# A nanobody against a ribosomal subunit interface protein

Our target was a ribosomal subunit interface protein from Gemmatimonadota. The site lay mostly along its helices, with some strand and loop alongside, and the binder was a nanobody of 122 residues. Every structure here was a computed model, and every outcome a prediction drawn from those models rather than a measurement.

Target sequence: MDVVFQAHNAVISDRMKDRATRAVRKIAQRLDRVVDVTVRFHQDGPVRRVELRLNAPGRRDLVSAGEARYYGPALNIAIAHLESQVGRERQSPKERGRRLARV

Starting nanobody: EVQLVESGGGLVQPGGSLRLSCAASGFTGPIILSSWVRQAPGKGLEWVADITLFETFIYYVDSVKGRFTISRDNAKKSLYLQMNSLRAEDTAVYYCARYTSSEGSVTAIEHRGQGTLVTVSS

A model of the two together, with the target as the first chain:
Amino acid sequence: MDVVFQAHNAVISDRMKDRATRAVRKIAQRLDRVVDVTVRFHQDGPVRRVELRLNAPGRRDLVSAGEARYYGPALNIAIAHLESQVGRERQSPKERGRRLARV
Amino acid sequence: EVQLVESGGGLVQPGGSLRLSCAASGFTGPIILSSWVRQAPGKGLEWVADITLFETFIYYVDSVKGRFTISRDNAKKSLYLQMNSLRAEDTAVYYCARYTSSEGSVTAIEHRGQGTLVTVSS
């Protein structure tokens, strides 16, 4: 599973990239066959936005975002939204069948 | 009519421990992210610890790693911060901040209580 970083009008530290990588890898491990997670950083004036896109075969991309005055809180919001979506996907009959077939 | 109430602060000596609590009411959906944020006298806000609804991700600022533990009780809608090995630099007002799935933007700590004061002094 690859973590891909994109930045628009933003300079992102290695520490922030490491923080994002650890979080999205933990979340992605809860689903099968995640190909990549794209992490996009964007600044619009005083607002910093983080967008996450989780891509896996046979399902629509899971997309989440967070906005704050700082990238740390913005990332945390985006991560929390992605976790919530992944939790719902794990409870679906299709996803339960995929997990059981691979045990 | 979201309400958050922080408690558990006080005066403690260096090396001591405190447990902060935050009670929440009035949220109309699952609380997907919870944070402890502190403000030292004359300083800006510092995000101390974060925890997500399913606890897949827990974050601590480097200065508190190994000393502080964030936890949540989803049935009680409560958030906790266990603070051990307290230092003078931990002196601050501590705020609880909590967010629902319908919130995609935070310009500050939008849902917070009045805070609880932690003073670490000899």

Numbering ran sequentially along each chain, without an antibody scheme.

Let's begin with how the nanobody sat. In CDR1, I32 rested against target A80 and H81, and L33 against target N76 and I77. In CDR2, D50 formed a salt bridge with target R19, while residues 52 to 56 gathered around target E83. CDR3 reached target E67 through the backbone of V106. This design was our first reference, meaning the best so far, from which each mutant was made and against which it was judged.

## V106→L

The V106→L mutant probably bound the target about equally, according to the prediction. In CDR3, valine had made a backbone-to-backbone hydrogen bond with target E67. Leucine's backbone bonded to target H81 instead, and binder Y99 settled against target I77. The gains may have offset the loss, and the reference stayed.

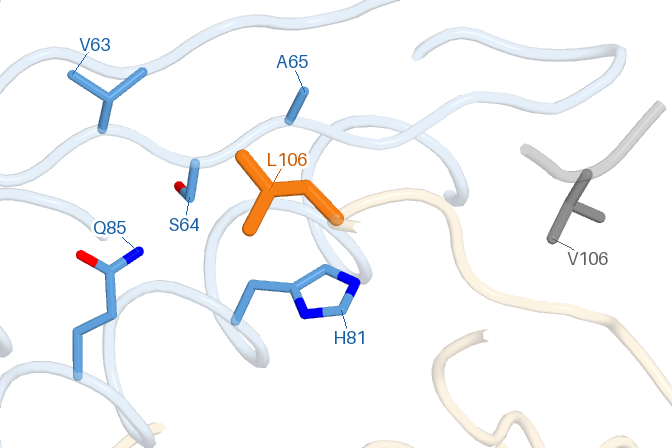
V106→L near target A65 and H81, with the old binder laid onto the new pose, the old side chain gray, the new one orange and target residues blue. Here and below, any dashes link polar atoms that lie close in one sampled model; a bond that most other predictions lack is treated as absent in the text.

## D50→Y

The D50→Y change was predicted to hurt binding badly. This CDR2 aspartate had paired with target R19 and hydrogen-bonded to target N76, whereas the mutant could not be placed reliably. Tyrosine removed the negative charge and added a bulky ring, and either could have spoiled this polar spot. We kept aspartate.

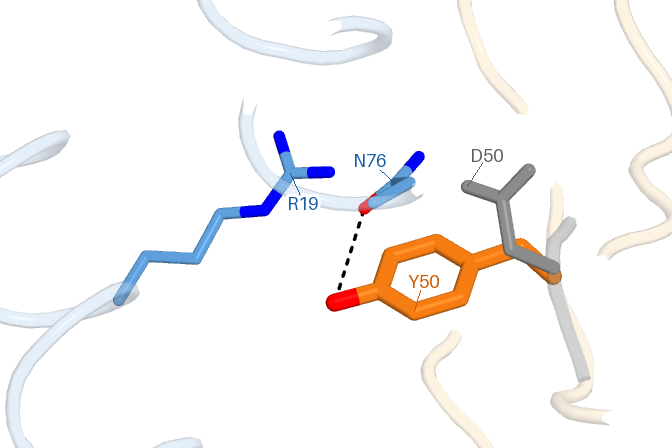
D50→Y beside target R19 and N76.

## L33→N

With L33→N, the binder was expected to grip the target worse. The CDR1 leucine had lain against target N76 and I77, and asparagine gave no dependable model of the complex. A smaller, polar side chain presumably replaced that packing poorly, so leucine remained.

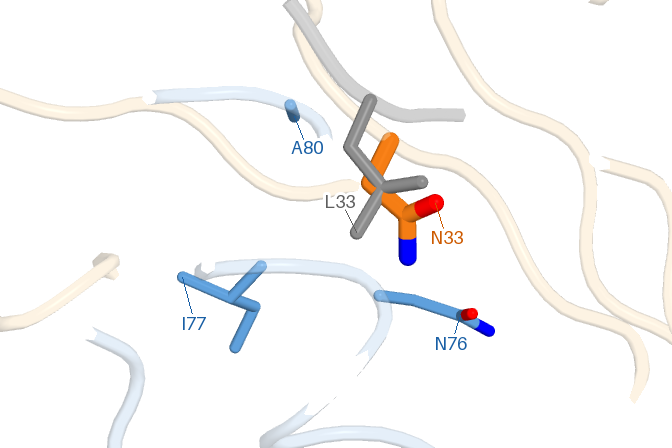
L33→N with target N76, I77 and A80.

## V106→F

V106→F came out binding-neutral in the calculation. Valine's backbone bond to target E67 disappeared, and phenylalanine only grazed that residue. Two larger side chains had now given up this bond at no apparent cost, suggesting that this version of CDR3 depended little on it. The reference was unchanged.

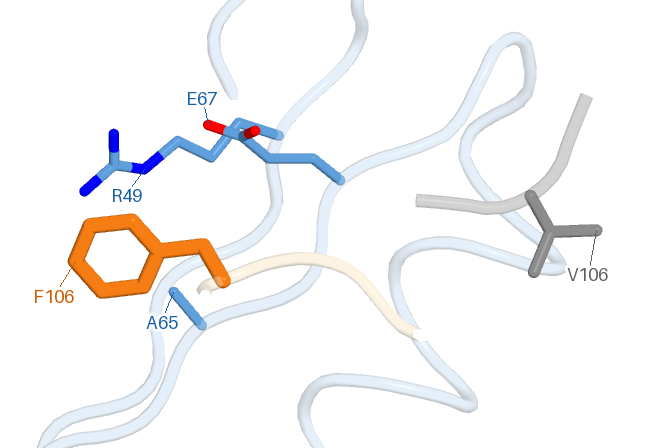
V106→F near target R49, A65 and E67, with the old binder laid onto the new pose.

## T52→A/E55→V

Next came T52→A/E55→V, predicted to bind more weakly than the reference. In CDR2, T52 had touched target A80 and hydrogen-bonded to target E83, which the backbone of binder E55 also bonded. The mutant's placement was uncertain. Losing threonine's hydroxyl was a plausible cause, but the two replacements could not be judged separately, and neither was kept.

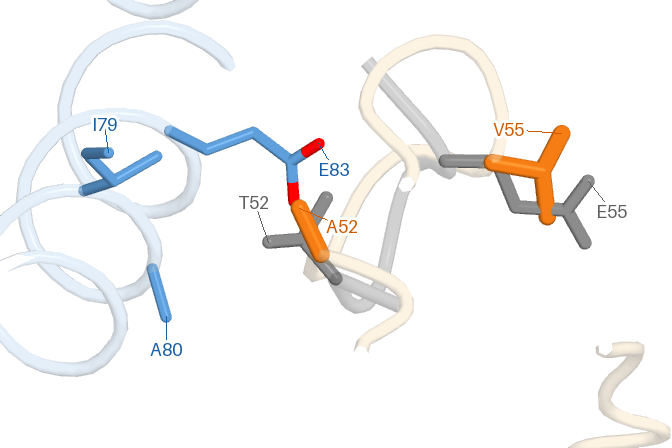
T52→A/E55→V laid onto the earlier pose, beside target I79, A80 and E83.

## I32→M

The I32→M mutant's computed affinity seemed lower than that of the reference. Isoleucine in CDR1 had covered target A80 and H81, while methionine yielded no trustworthy arrangement. Both are hydrophobic, so perhaps a compact, branched shape suited this helix surface better than a flexible chain. Isoleucine stayed.

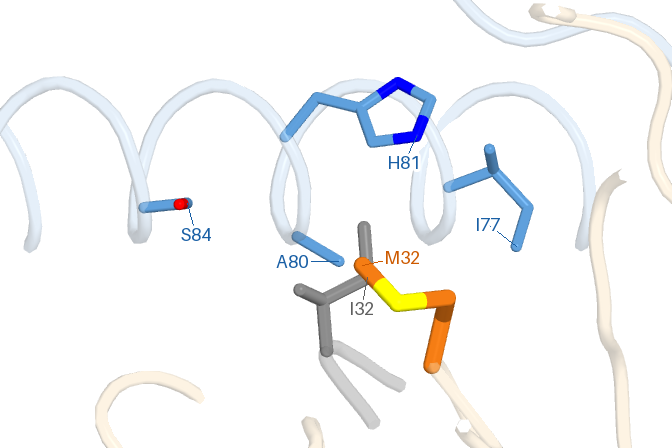
I32→M among target I77, A80, H81 and S84.

## F54→N

The F54→N mutant probably bound worse, as modelled. F54 in CDR2 had both leaned on target E83 and given it a backbone hydrogen bond. Asparagine could in principle keep that bond, but no clear binding position emerged. The ring may have supplied useful packing or supported the loop's shape, and it was retained.

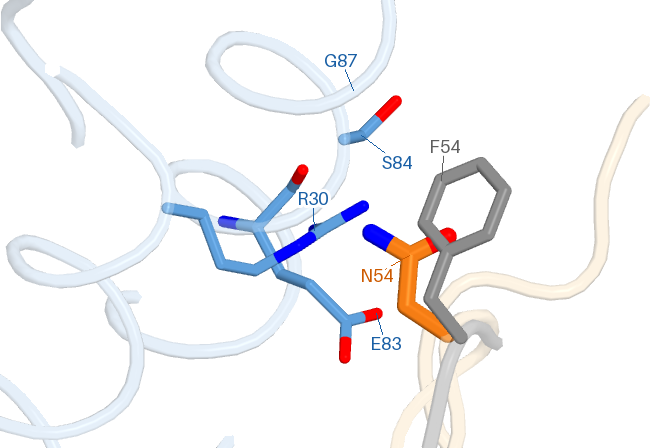
F54→N laid onto the earlier pose, near target R30, E83 and S84.

## F57→Y

The F57→Y change helped predicted binding greatly. Phenylalanine in CDR2 had nestled against target A23 and I79. Tyrosine preserved both contacts and added a hydrogen bond to target R19. Notice how little changed: the ring still covered the nonpolar patch, and its new hydroxyl apparently found a polar partner at the edge. This mutant became the reference.

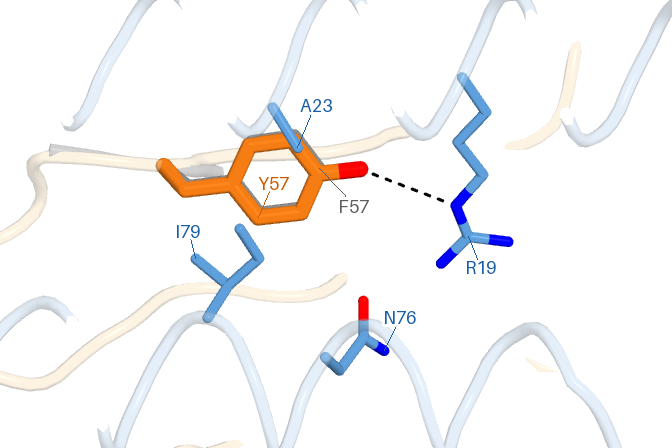
F57→Y with target R19, A23, N76 and I79.

## T107→G

With T107→G, the binder gripped the target better in the prediction. This CDR3 threonine had only brushed target E67, I77 and H81, whereas glycine made a backbone hydrogen bond to H81. Removing the side chain may have let the main chain approach or turn more easily. We carried G107 forward with Y57.

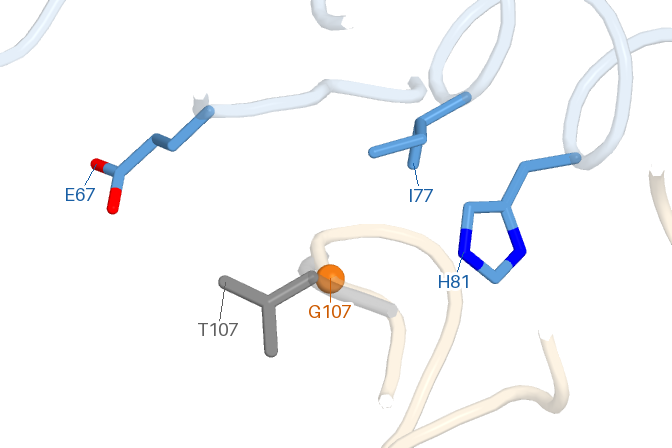
T107→G beside target E67, I77 and H81.

## L33→F

L33→F was a large loss for computed binding. Phenylalanine still contacted target N76 and I77, as leucine had, but binder I32 lost its packing with target H81, and binder Y99 with target I77. Binder V106 regained its backbone bond to target E67, which evidently did not compensate. The larger ring probably displaced its neighbors, and it was dropped.

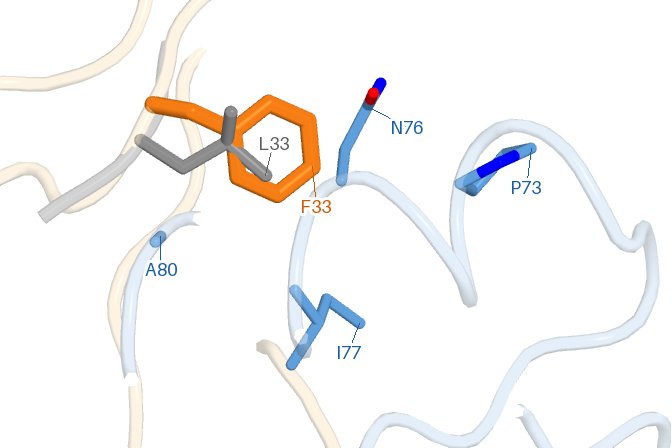
L33→F among target P73, N76, I77 and A80.

## T56→Y/Y57→S

We then evaluated T56→Y/Y57→S, which was expected to bind far more weakly than the reference. In CDR2, T56 had fitted among target K26, I27, R30 and E83, bonding to E83 through both side chain and backbone. Binder Y57 had linked target R19, A23 and I79. No convincing complex formed in the model. Crowding at 56, the missing ring at 57, or both could have been responsible, and the reference stood.

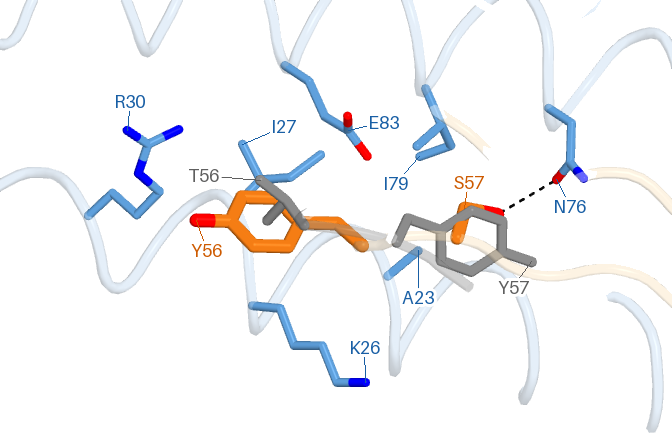
T56→Y/Y57→S with target A23, K26, I27, R30, I79 and E83.

## Y59→H/V106→G

Seemingly, the predicted affinity of Y59→H/V106→G was higher than the reference's. In CDR2, histidine lay against target R19 just as tyrosine had. More changed in CDR3, where V106 had been only skimming target R49, A65, G66 and H81. Glycine made a backbone-to-backbone hydrogen bond with target E67, binder S101 bonded to target H81, and binder S105 bonded to target R49 through side chain and backbone.

A more pliable loop may have settled closer to the target's strands, although neither replacement was tested alone. Both entered the new reference.

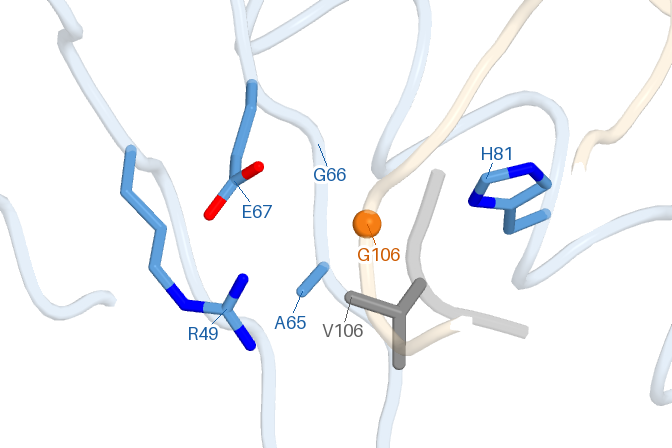
V106→G near target R49, A65, G66, E67 and H81.

## G106→F

The G106→F mutant was predicted to bind worse, in all likelihood. Glycine's backbone bond to target E67 gave way to glancing contact with target E67 and A68. Also lost were hydrogen bonds from binder T56 to target R30, from binder S101 to target H81, and from the backbone of binder S105 to target R49.

Recall that phenylalanine had been neutral when it replaced valine in the starting design. Here it apparently disrupted a better-connected loop, so there was more to lose. Glycine stayed.

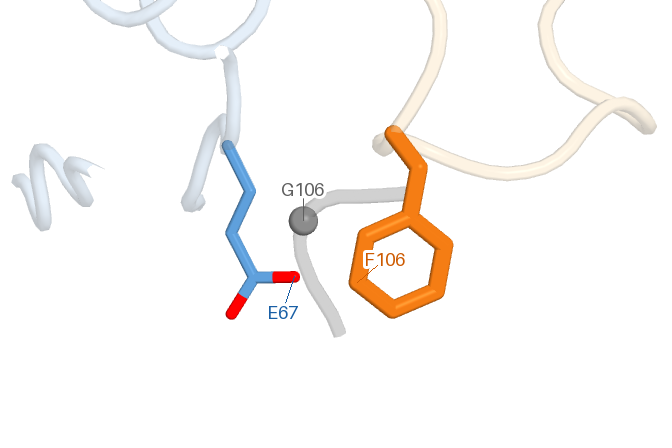
G106→F beside target E67, with the old binder laid onto the new pose.

## L33→I

The L33→I change hurt modelled binding severely. Leucine had sat against target N76 and I77, yet its isomer produced no reliable pose. Isoleucine is just as large and hydrophobic, but branches closer to the backbone. Taken with asparagine and phenylalanine, this suggested that the position needed leucine's particular shape, which we kept.

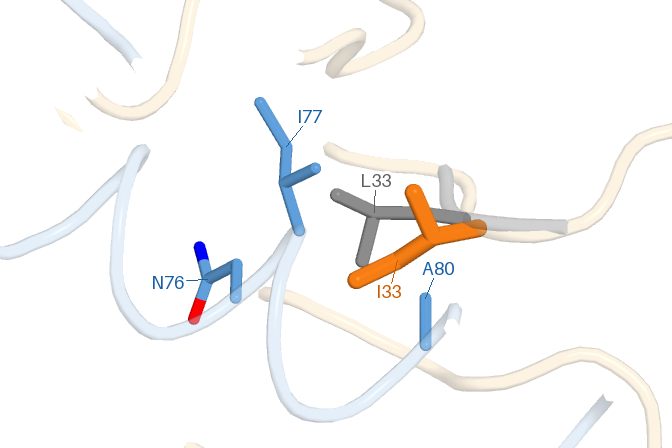
L33→I laid onto the earlier pose, with target N76, I77 and A80.

## E55→G

With E55→G, the binder's expected grip was far worse. In the reference, this CDR2 glutamate scarcely reached target E83, and the mutant's position was unresolved, so the contacts did not explain the size of the loss. One possibility was that glutamate helped maintain the shape of the loop around E83. The replacement was set aside.

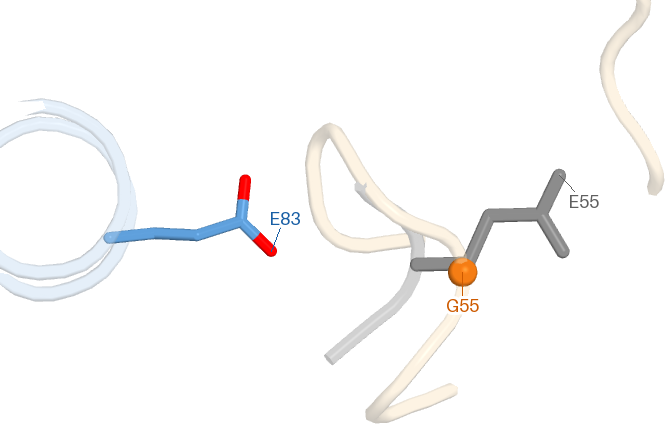
E55→G laid onto the earlier pose, beside target E83.

## T56→N/S105→D

On evaluation, T56→N/S105→D was computed to bind much more weakly than the reference. Binder T56 had by now been hydrogen-bonding to target R30 as well as E83, and binder S105 in CDR3 to target R49. An aspartate near that arginine might sound attractive, but the mutant gave no credible pose to support a salt bridge. Either replacement could have upset a close polar fit, and neither was adopted.

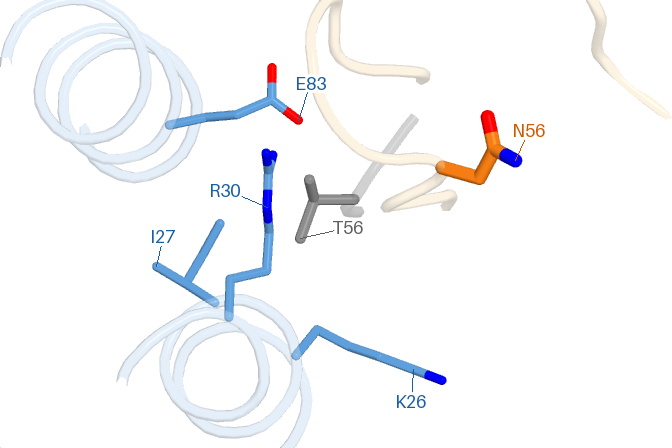
T56→N laid onto the earlier pose, among target K26, I27, R30 and E83.

## E55→S/S105→G

The modelled affinity of E55→S/S105→G appeared far lower than the reference's. The binder shifted on the target, and serine at 55 made no lasting contact where glutamate had lightly touched target E83. Glycine at 105 gave up serine's bonds to target R49 and merely grazed R49 and A65. Hydrogen bonds from binder T56 to target R30 and from binder G107 to target H81 also vanished. Both loops seemed disturbed, though the blame could not be divided, and the reference held.

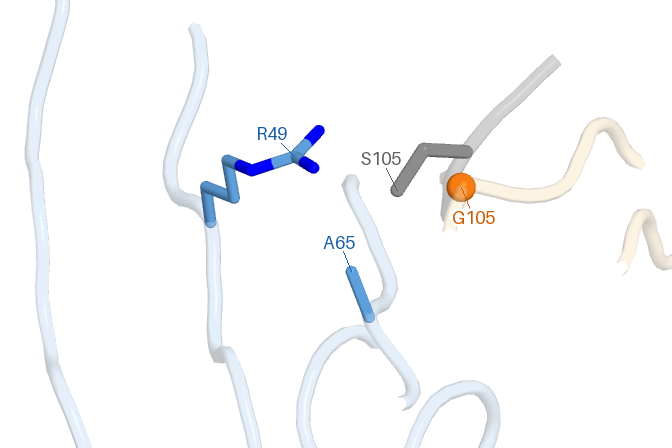
S105→G near target R49 and A65.

## F57→Y/Y59→H/V106→G/T107→G

The best design overall carried these four replacements, and it was predicted to bind far better than the start, with a confidently modelled interface.

Final nanobody: EVQLVESGGGLVQPGGSLRLSCAASGFTGPIILSSWVRQAPGKGLEWVADITLFETYIHYVDSVKGRFTISRDNAKKSLYLQMNSLRAEDTAVYYCARYTSSEGSGGAIEHRGQGTLVTVSS

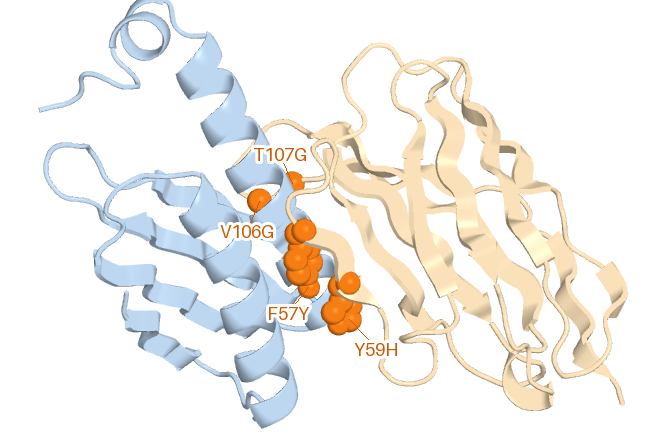
The whole final complex, with the target pale blue, the binder pale orange and the side chains that differ from the start as orange spheres.

So what did this target want? Along the helices, the predictions favored closely fitted hydrophobic side chains in CDR1, isoleucine at 32 and especially leucine at 33. Facing target R19, they favored aspartate at binder position 50 and tyrosine at 57, which combined packing with a hydrogen bond, while histidine was accommodated at 59. Around target E83, they favored leaving binder residues 52 to 56 intact, including the small hydroxyl-bearing threonines, the F54 ring and E55, despite its sparse contact.

In CDR3, the predictions favored glycines at 106 and 107, whose backbones bonded to target E67 and H81, together with serines at 101 and 105 reaching target H81 and R49. They disfavored altering the shape at binder position 32 or 33, trading the charge at 50 for a ring, and putting bulk at 106 once the loop was engaged. They also warned against treating glycine as a general remedy, since it helped predicted binding at 107 and cost dearly at 55.